User: An arginine on one helix of a RidA family protein from Cellvibrionales lies in the middle of the site for this minibinder.

The target sequence is MANREVLPEGWTVPKGYANGVVTGIGETVYLGGQVGWTSELIFECHDFIGQAEQTLRNIRDILEAAGMGPENMVRMTWYILSRDDYLENLRPLGKVYRTILGKHYPAMSVVQVVALMESEALLEIEVTAVRAQDDNE

The starting binder is SEERREALVRRLRRLRREAIDAALEVWVGEWTEEDDRYARRLKRDLRDVLEEAERAGVDEEELEYFRRARRRVFADLDAEEAAR

The predicted pose of the binder on its target:
Amino acid sequence: MANREVLPEGWTVPKGYANGVVTGIGETVYLGGQVGWTSELIFECHDFIGQAEQTLRNIRDILEAAGMGPENMVRMTWYILSRDDYLENLRPLGKVYRTILGKHYPAMSVVQVVALMESEALLEIEVTAVRAQDDNE
Amino acid sequence: SEERREALVRRLRRLRREAIDAALEVWVGEWTEEDDRYARRLKRDLRDVLEEAERAGVDEEELEYFRRARRRVFADLDAEEAAR
């Protein structure tokens, strides 16, 4: 049984996220919160989009290490320092997201926080993914 | 007048919100020619209202807020134009 999106009857269809995801049976990976540093823990970018790009690449790399892909994501939460950074960068952010993770939009939240524990971080993203068994197996 | 300056700031706020809302279509990957025309109109409208607000004496901190927003919201449109 594969993962599936759920939406109550009559609700507006969301764009770029899901309101709910029901998982199939399979392995679950819980990613720790990812920030926009390299694998050596170095922040090479100090702008929102540059850090977002690196953060999304880190997520993809961890999914691959778990034997999964972006299509297996079921939950994603963004912790950001600035709503204006997020909202005023929607175009480049959307392009970066699609380039790195593709058109896979899990159940999603984006919330502004007063601080992140890494002082250079502008955002942090945590992900949960499930690789469900296909019904044809 | 103060009344006029306040009206111009309200127009800037509305235009910024409309530009952000219009950018959502890139998030899902579909960007039509109509979307492009609308975004470029919003970019022009923001420039025009900013120039009017500057002449009307709107506070420089407010002007810079909207100038920065305009630069950021439309950065990739500006890059495409420069690349042509």

How do they meet?

Expert: All structures and effects on binding here are inferred by computation, not observed. That arginine, target R91, touches binder A23, V26, W31, D76 and L77. To one side lie the target's acidic D84, D85 and E88, and to the other its basic K95 and R98. Binder W27 rests among target W78, L90, L93, G94 and Y97.

User: With this binder as the parent sequence, what does A23→R do in helix 1?

Expert: It is predicted to be harmful. A23 sits against target R91, and the mutant cannot be placed reliably. A long, positive side chain probably crowds and repels that arginine.

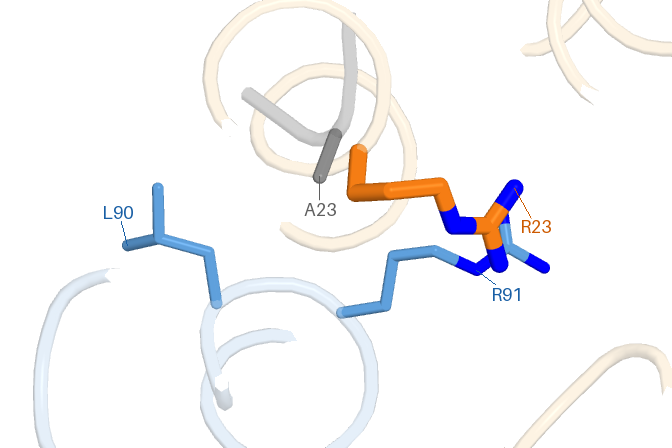
A23→R overlaid on the parent's pose near target L90 and R91, with the old side chain gray, the new one orange and target residues blue. The close-ups each come from a single predicted structure, whose polar contacts are dashed; some don't hold up in repeat predictions, and the text doesn't count them.

User: What about E80→I, in helix 3?

Expert: This mutation is also predicted to be harmful. E80 forms a salt bridge with target K95, which uncharged isoleucine cannot make, and the binder's position becomes uncertain.

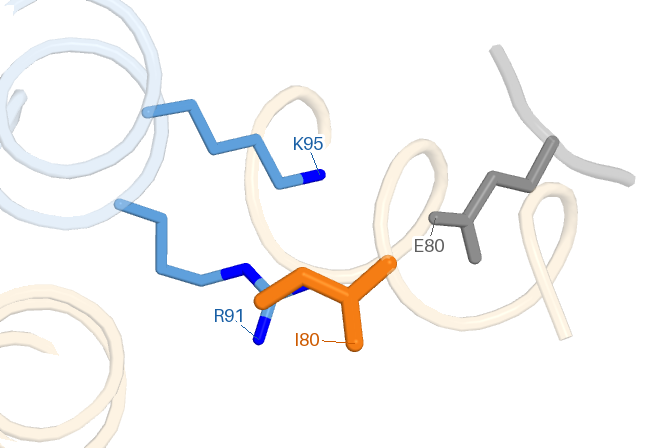
E80→I overlaid on the parent's pose near target R91 and K95.

User: And E80→F?

Expert: Again the prediction is harmful, with no dependable pose. Neither a branched nor an aromatic side chain replaces the glutamate, suggesting that its charge matters.

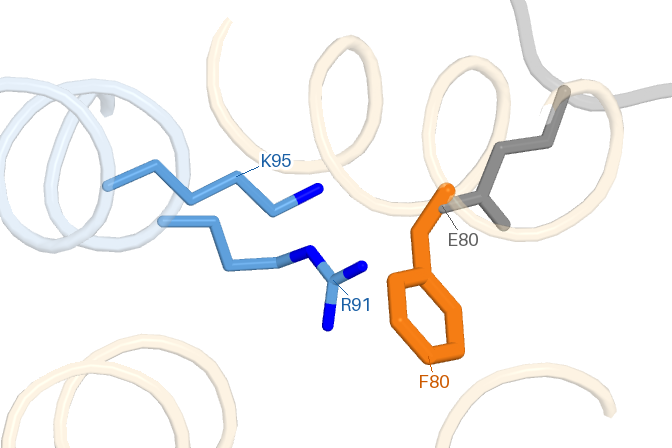
E80→F overlaid on the parent's pose near target R91 and K95.

User: How does I20→R + W27→S + E80→Y fare?

Expert: The combination is predicted to be harmful, and the complex is poorly defined. It puts a charge where I20 meets target L87, strips out the buried W27 ring and removes the acid facing K95. Any of these could be responsible.

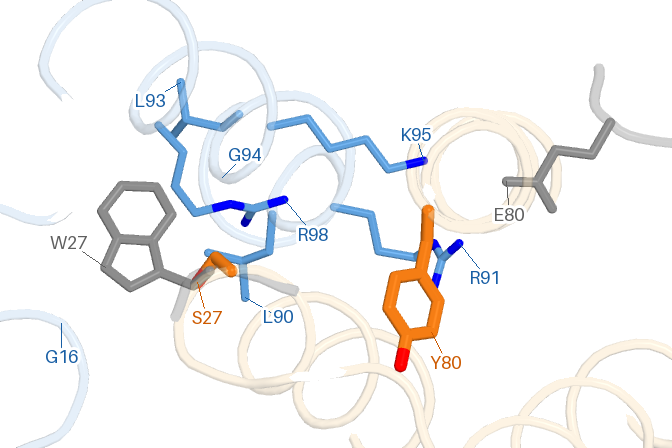
W27→S and E80→Y overlaid on the parent's pose near target L90, R91, G94 and K95.

User: What happens with V26→E, in helix 1?

Expert: It is predicted to be very helpful, and this design becomes the parent sequence. Valine lies against target R91 and K95, with a backbone hydrogen bond to R98. Glutamate keeps all that and adds salt bridges to R91 and R98, so it seems to suit both the shape and the charge of this patch. Elsewhere, binder E30 pairs with target K15.

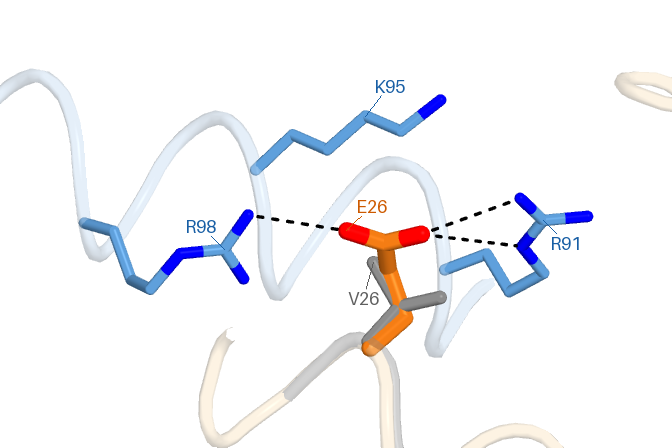
V26→E beside target R91, K95 and R98.

User: What about W31→M + R68→K + A69→F?

Expert: Together they are predicted to be very harmful. In the binder's loop, methionine only grazes target R91, where tryptophan offers a broad face. In helix 3, K68 lacks the arginine's salt bridge to target D85, while F69 gains contact with E88. The losses may outweigh that gain, but the mutations cannot be separated.

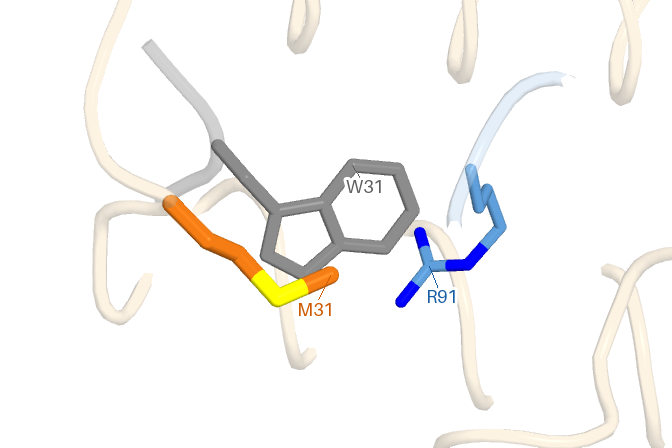
W31→M beside target R91.

User: And R16→I + V28→A + E30→Q?

Expert: The predicted effect is harmful. In helix 1, I16 gives up the arginine's salt bridges to target D84 and E88. Around target K15, the smaller A28 barely reaches it and neutral Q30 no longer pairs with it. Each is a plausible cost.

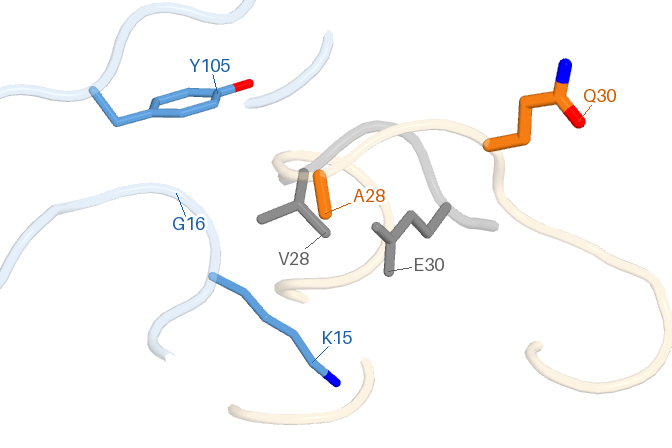
V28→A and E30→Q near target K15, G16 and Y105.

User: How does R16→S + G29→R + L77→K compare?

Expert: This design, too, is predicted to be harmful. Serine loses the same bridges to target D84 and E88. R29 and K77 only brush target R98 and R91, bringing positive charge toward a positive surface. Either the lost pairing or repulsion could contribute.

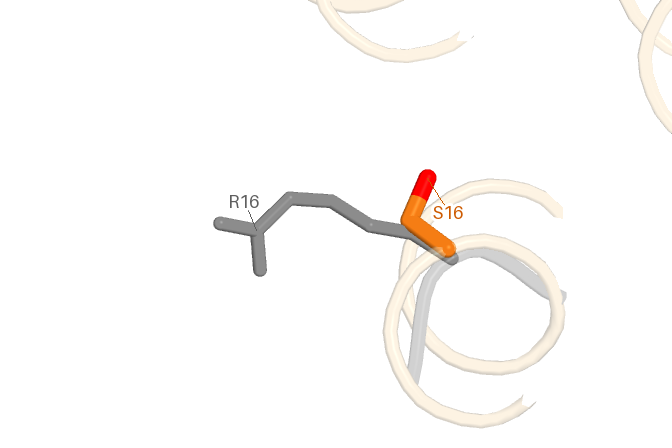
R16→S, with the parent binder overlaid on the new pose and no target residue close enough to draw.

User: What does E26→A + D76→E + L77→W do?

Expert: The predictions rate it very harmful. A26 loses the salt bridges to target R91 and R98. E76 keeps its charge but, with a longer side chain, lacks the aspartate's bridges to R91 and K95. W77 leans on R91, apparently without making up for the lost pairs.

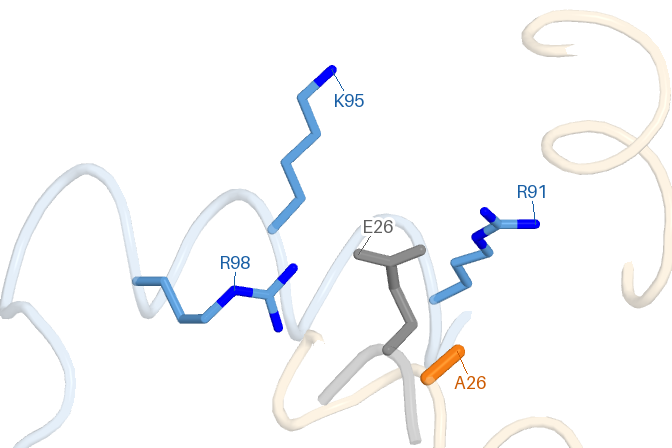
E26→A beside target R91, K95 and R98.

User: What about I20→M alone?

Expert: It is predicted to be very harmful. Methionine keeps isoleucine's contact with target L87 and also reaches L90, but binder R16 loses its bridges to D84 and E88, and A23 leaves R91. The longer side chain may nudge helix 1 out of place.

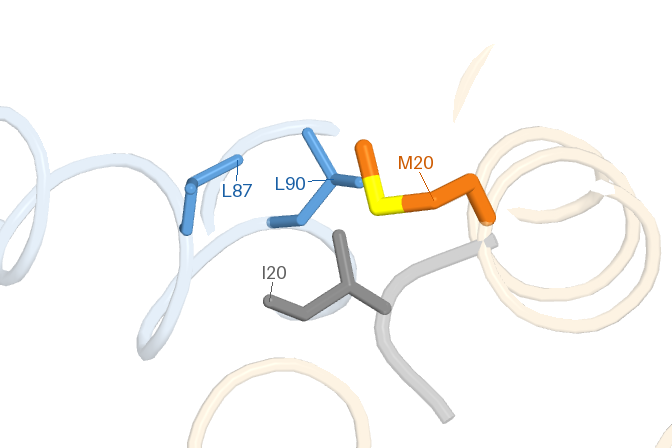
I20→M beside target L87 and L90.

User: And V73→I, in helix 3?

Expert: This one is predicted to be helpful and joins the parent sequence. Both residues rest against target E88, and the extra carbon may fit more snugly there. The contacts do not settle the reason, since none is gained, while binder A23 parts from R91 and E30 from K15.

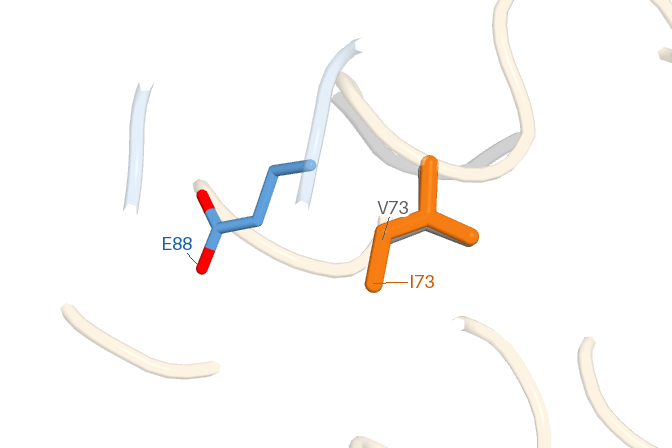
V73→I beside target E88.

User: How does I20→W + A23→M + Y65→K fare?

Expert: A very harmful effect is predicted, with no trustworthy placement. Bulkier residues replace I20 and A23, which face target L87 and L90, and the tyrosine that hydrogen-bonds to D84 is gone. Crowding would fit the earlier results at 20 and 23, though no mutation is isolated here.

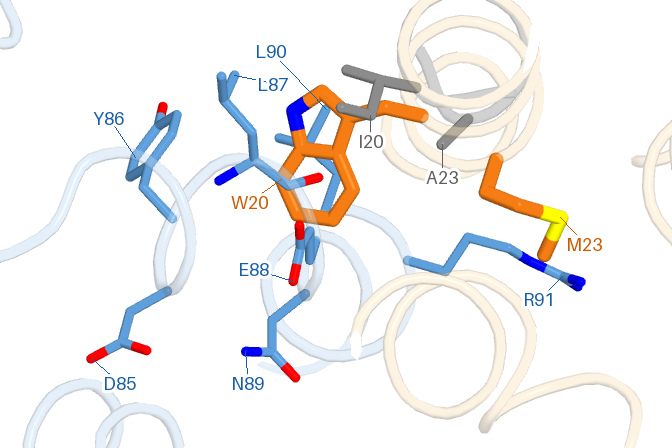
I20→W and A23→M overlaid on the parent's pose near target L87, L90 and R91.

User: What happens with A69→P?

Expert: Proline is predicted to be very harmful here. It touches target E88 more than alanine does, but it lacks the backbone NH that a helix needs and may distort helix 3. Consistent with that, nearby Y65 loses its hold on target D84.

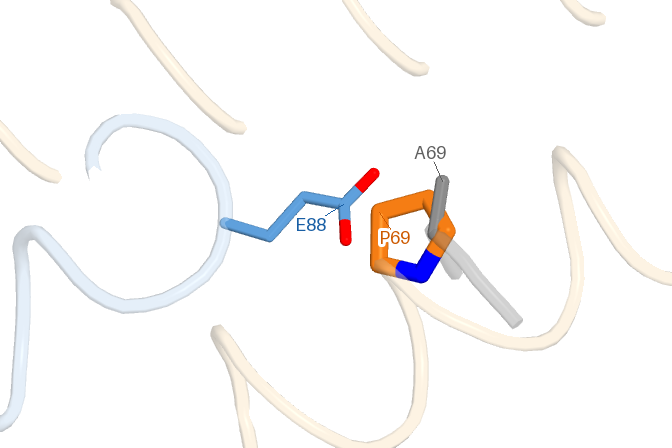
A69→P beside target E88.

User: What about E30→L + R47→E + L77→T?

Expert: The set is predicted to be helpful, and the parent sequence takes all three. L30, in the loop, skims target K15, where E30 no longer has a steady partner. Position 47, in helix 2, makes no lasting contact either way, and T77 grazes R91 as leucine does. These contacts do not explain the gain.

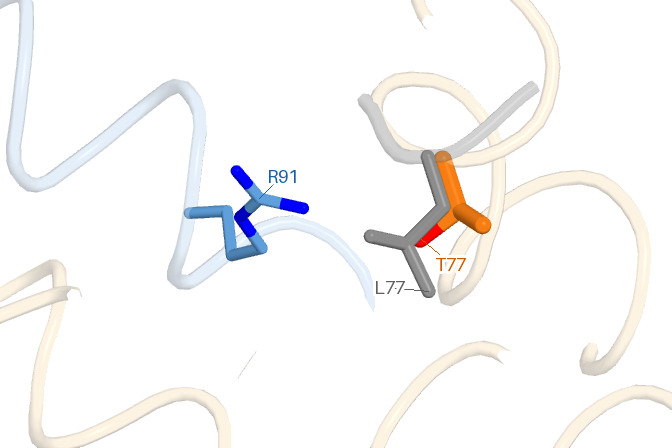
L77→T beside target R91.

User: And E25→L + E26→V + R72→N?

Expert: That is predicted to be very harmful, leaving the pose unresolved. Each mutation removes salt bridges: E25 to target K15, E26 to R91 and R98, and R72 to D85 and E88. Only the valine has been compared separately, and the predictions favor glutamate there.

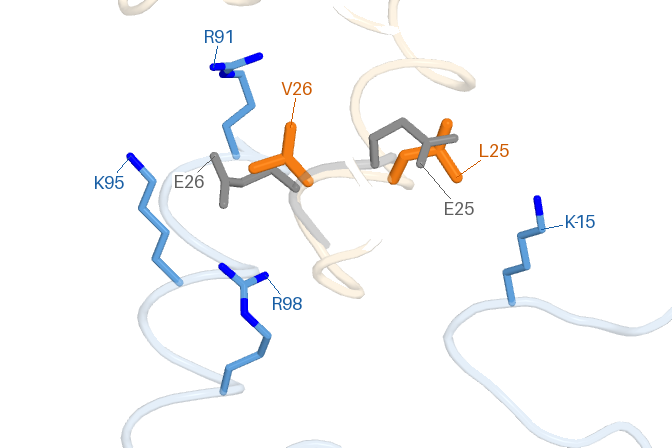
E25→L and E26→V overlaid near target K15, R91, K95 and R98.

User: What does I73→A do?

Expert: The prediction is again very harmful. Isoleucine lies against target E88, with a hydrogen bond between their backbones, whereas alanine hardly reaches it. Binder R68 also loses its bridge to D85. The predicted order of alanine, valine and isoleucine suggests that nonpolar bulk helps here.

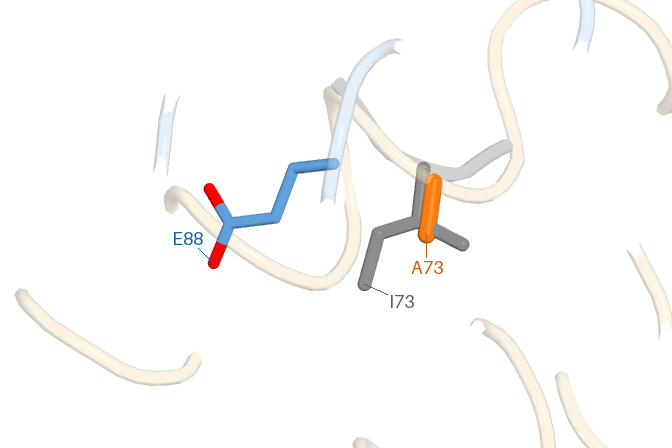
I73→A beside target E88.

User: And R16→E?

Expert: Reversing this charge is predicted to be harmful. Glutamate finds a salt bridge with target R83 but gives up those to D84 and E88, and binder W27 loses its links to G16 and R98. As with isoleucine and serine, the acidic patch probably misses its positive partner.

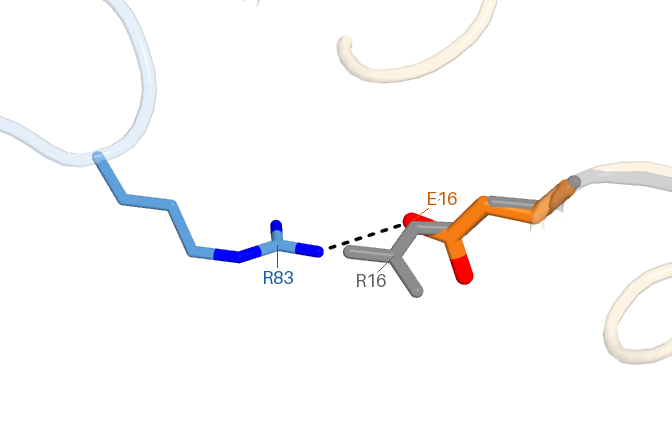
R16→E beside target R83, with the parent binder overlaid on the new pose.

User: Which design comes out best overall?

Expert: The one carrying V26→E + E30→L + R47→E + V73→I + L77→T. It is predicted to bind far better than the start, with a confidently modelled interface.

Its sequence is SEERREALVRRLRRLRREAIDAALEEWVGLWTEEDDRYARRLKRDLEDVLEEAERAGVDEEELEYFRRARRRIFADTDAEEAAR

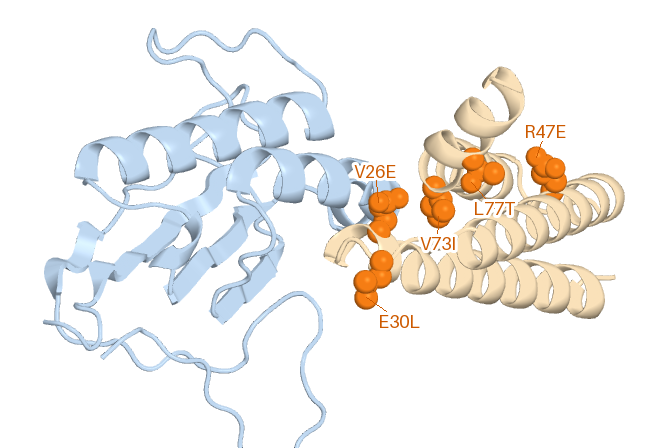
The final complex, with the target pale blue, the binder pale orange and side chains that differ from the start as orange spheres.

User: So what does this target want from a binder?

Expert: The predictions favor matching charges at both ends of the site. Binder E26, D76 and E80 face the target's basic patch of R91, K95 and R98, and E25 pairs with K15. Binder R16, R68 and R72 face the acidic D84, D85 and E88, with Y65 hydrogen-bonding to D84.

They also favor nonpolar side chains of the proper size: isoleucine at 20 against target L87, a small alanine at 23 by L90, and isoleucine at 73 against E88. W27 nestles by target G94 and Y97, and W31 covers R91. Support for these tryptophans, and for positions 25, 65, 68, 72 and 76, comes only from contacts and combined mutations.

The predictions disfavor removing the paired charges, lengthening the side chains at 20 or 23, shrinking 73 and putting proline in helix 3. A new contact is a poor trade when established salt bridges are lost with it.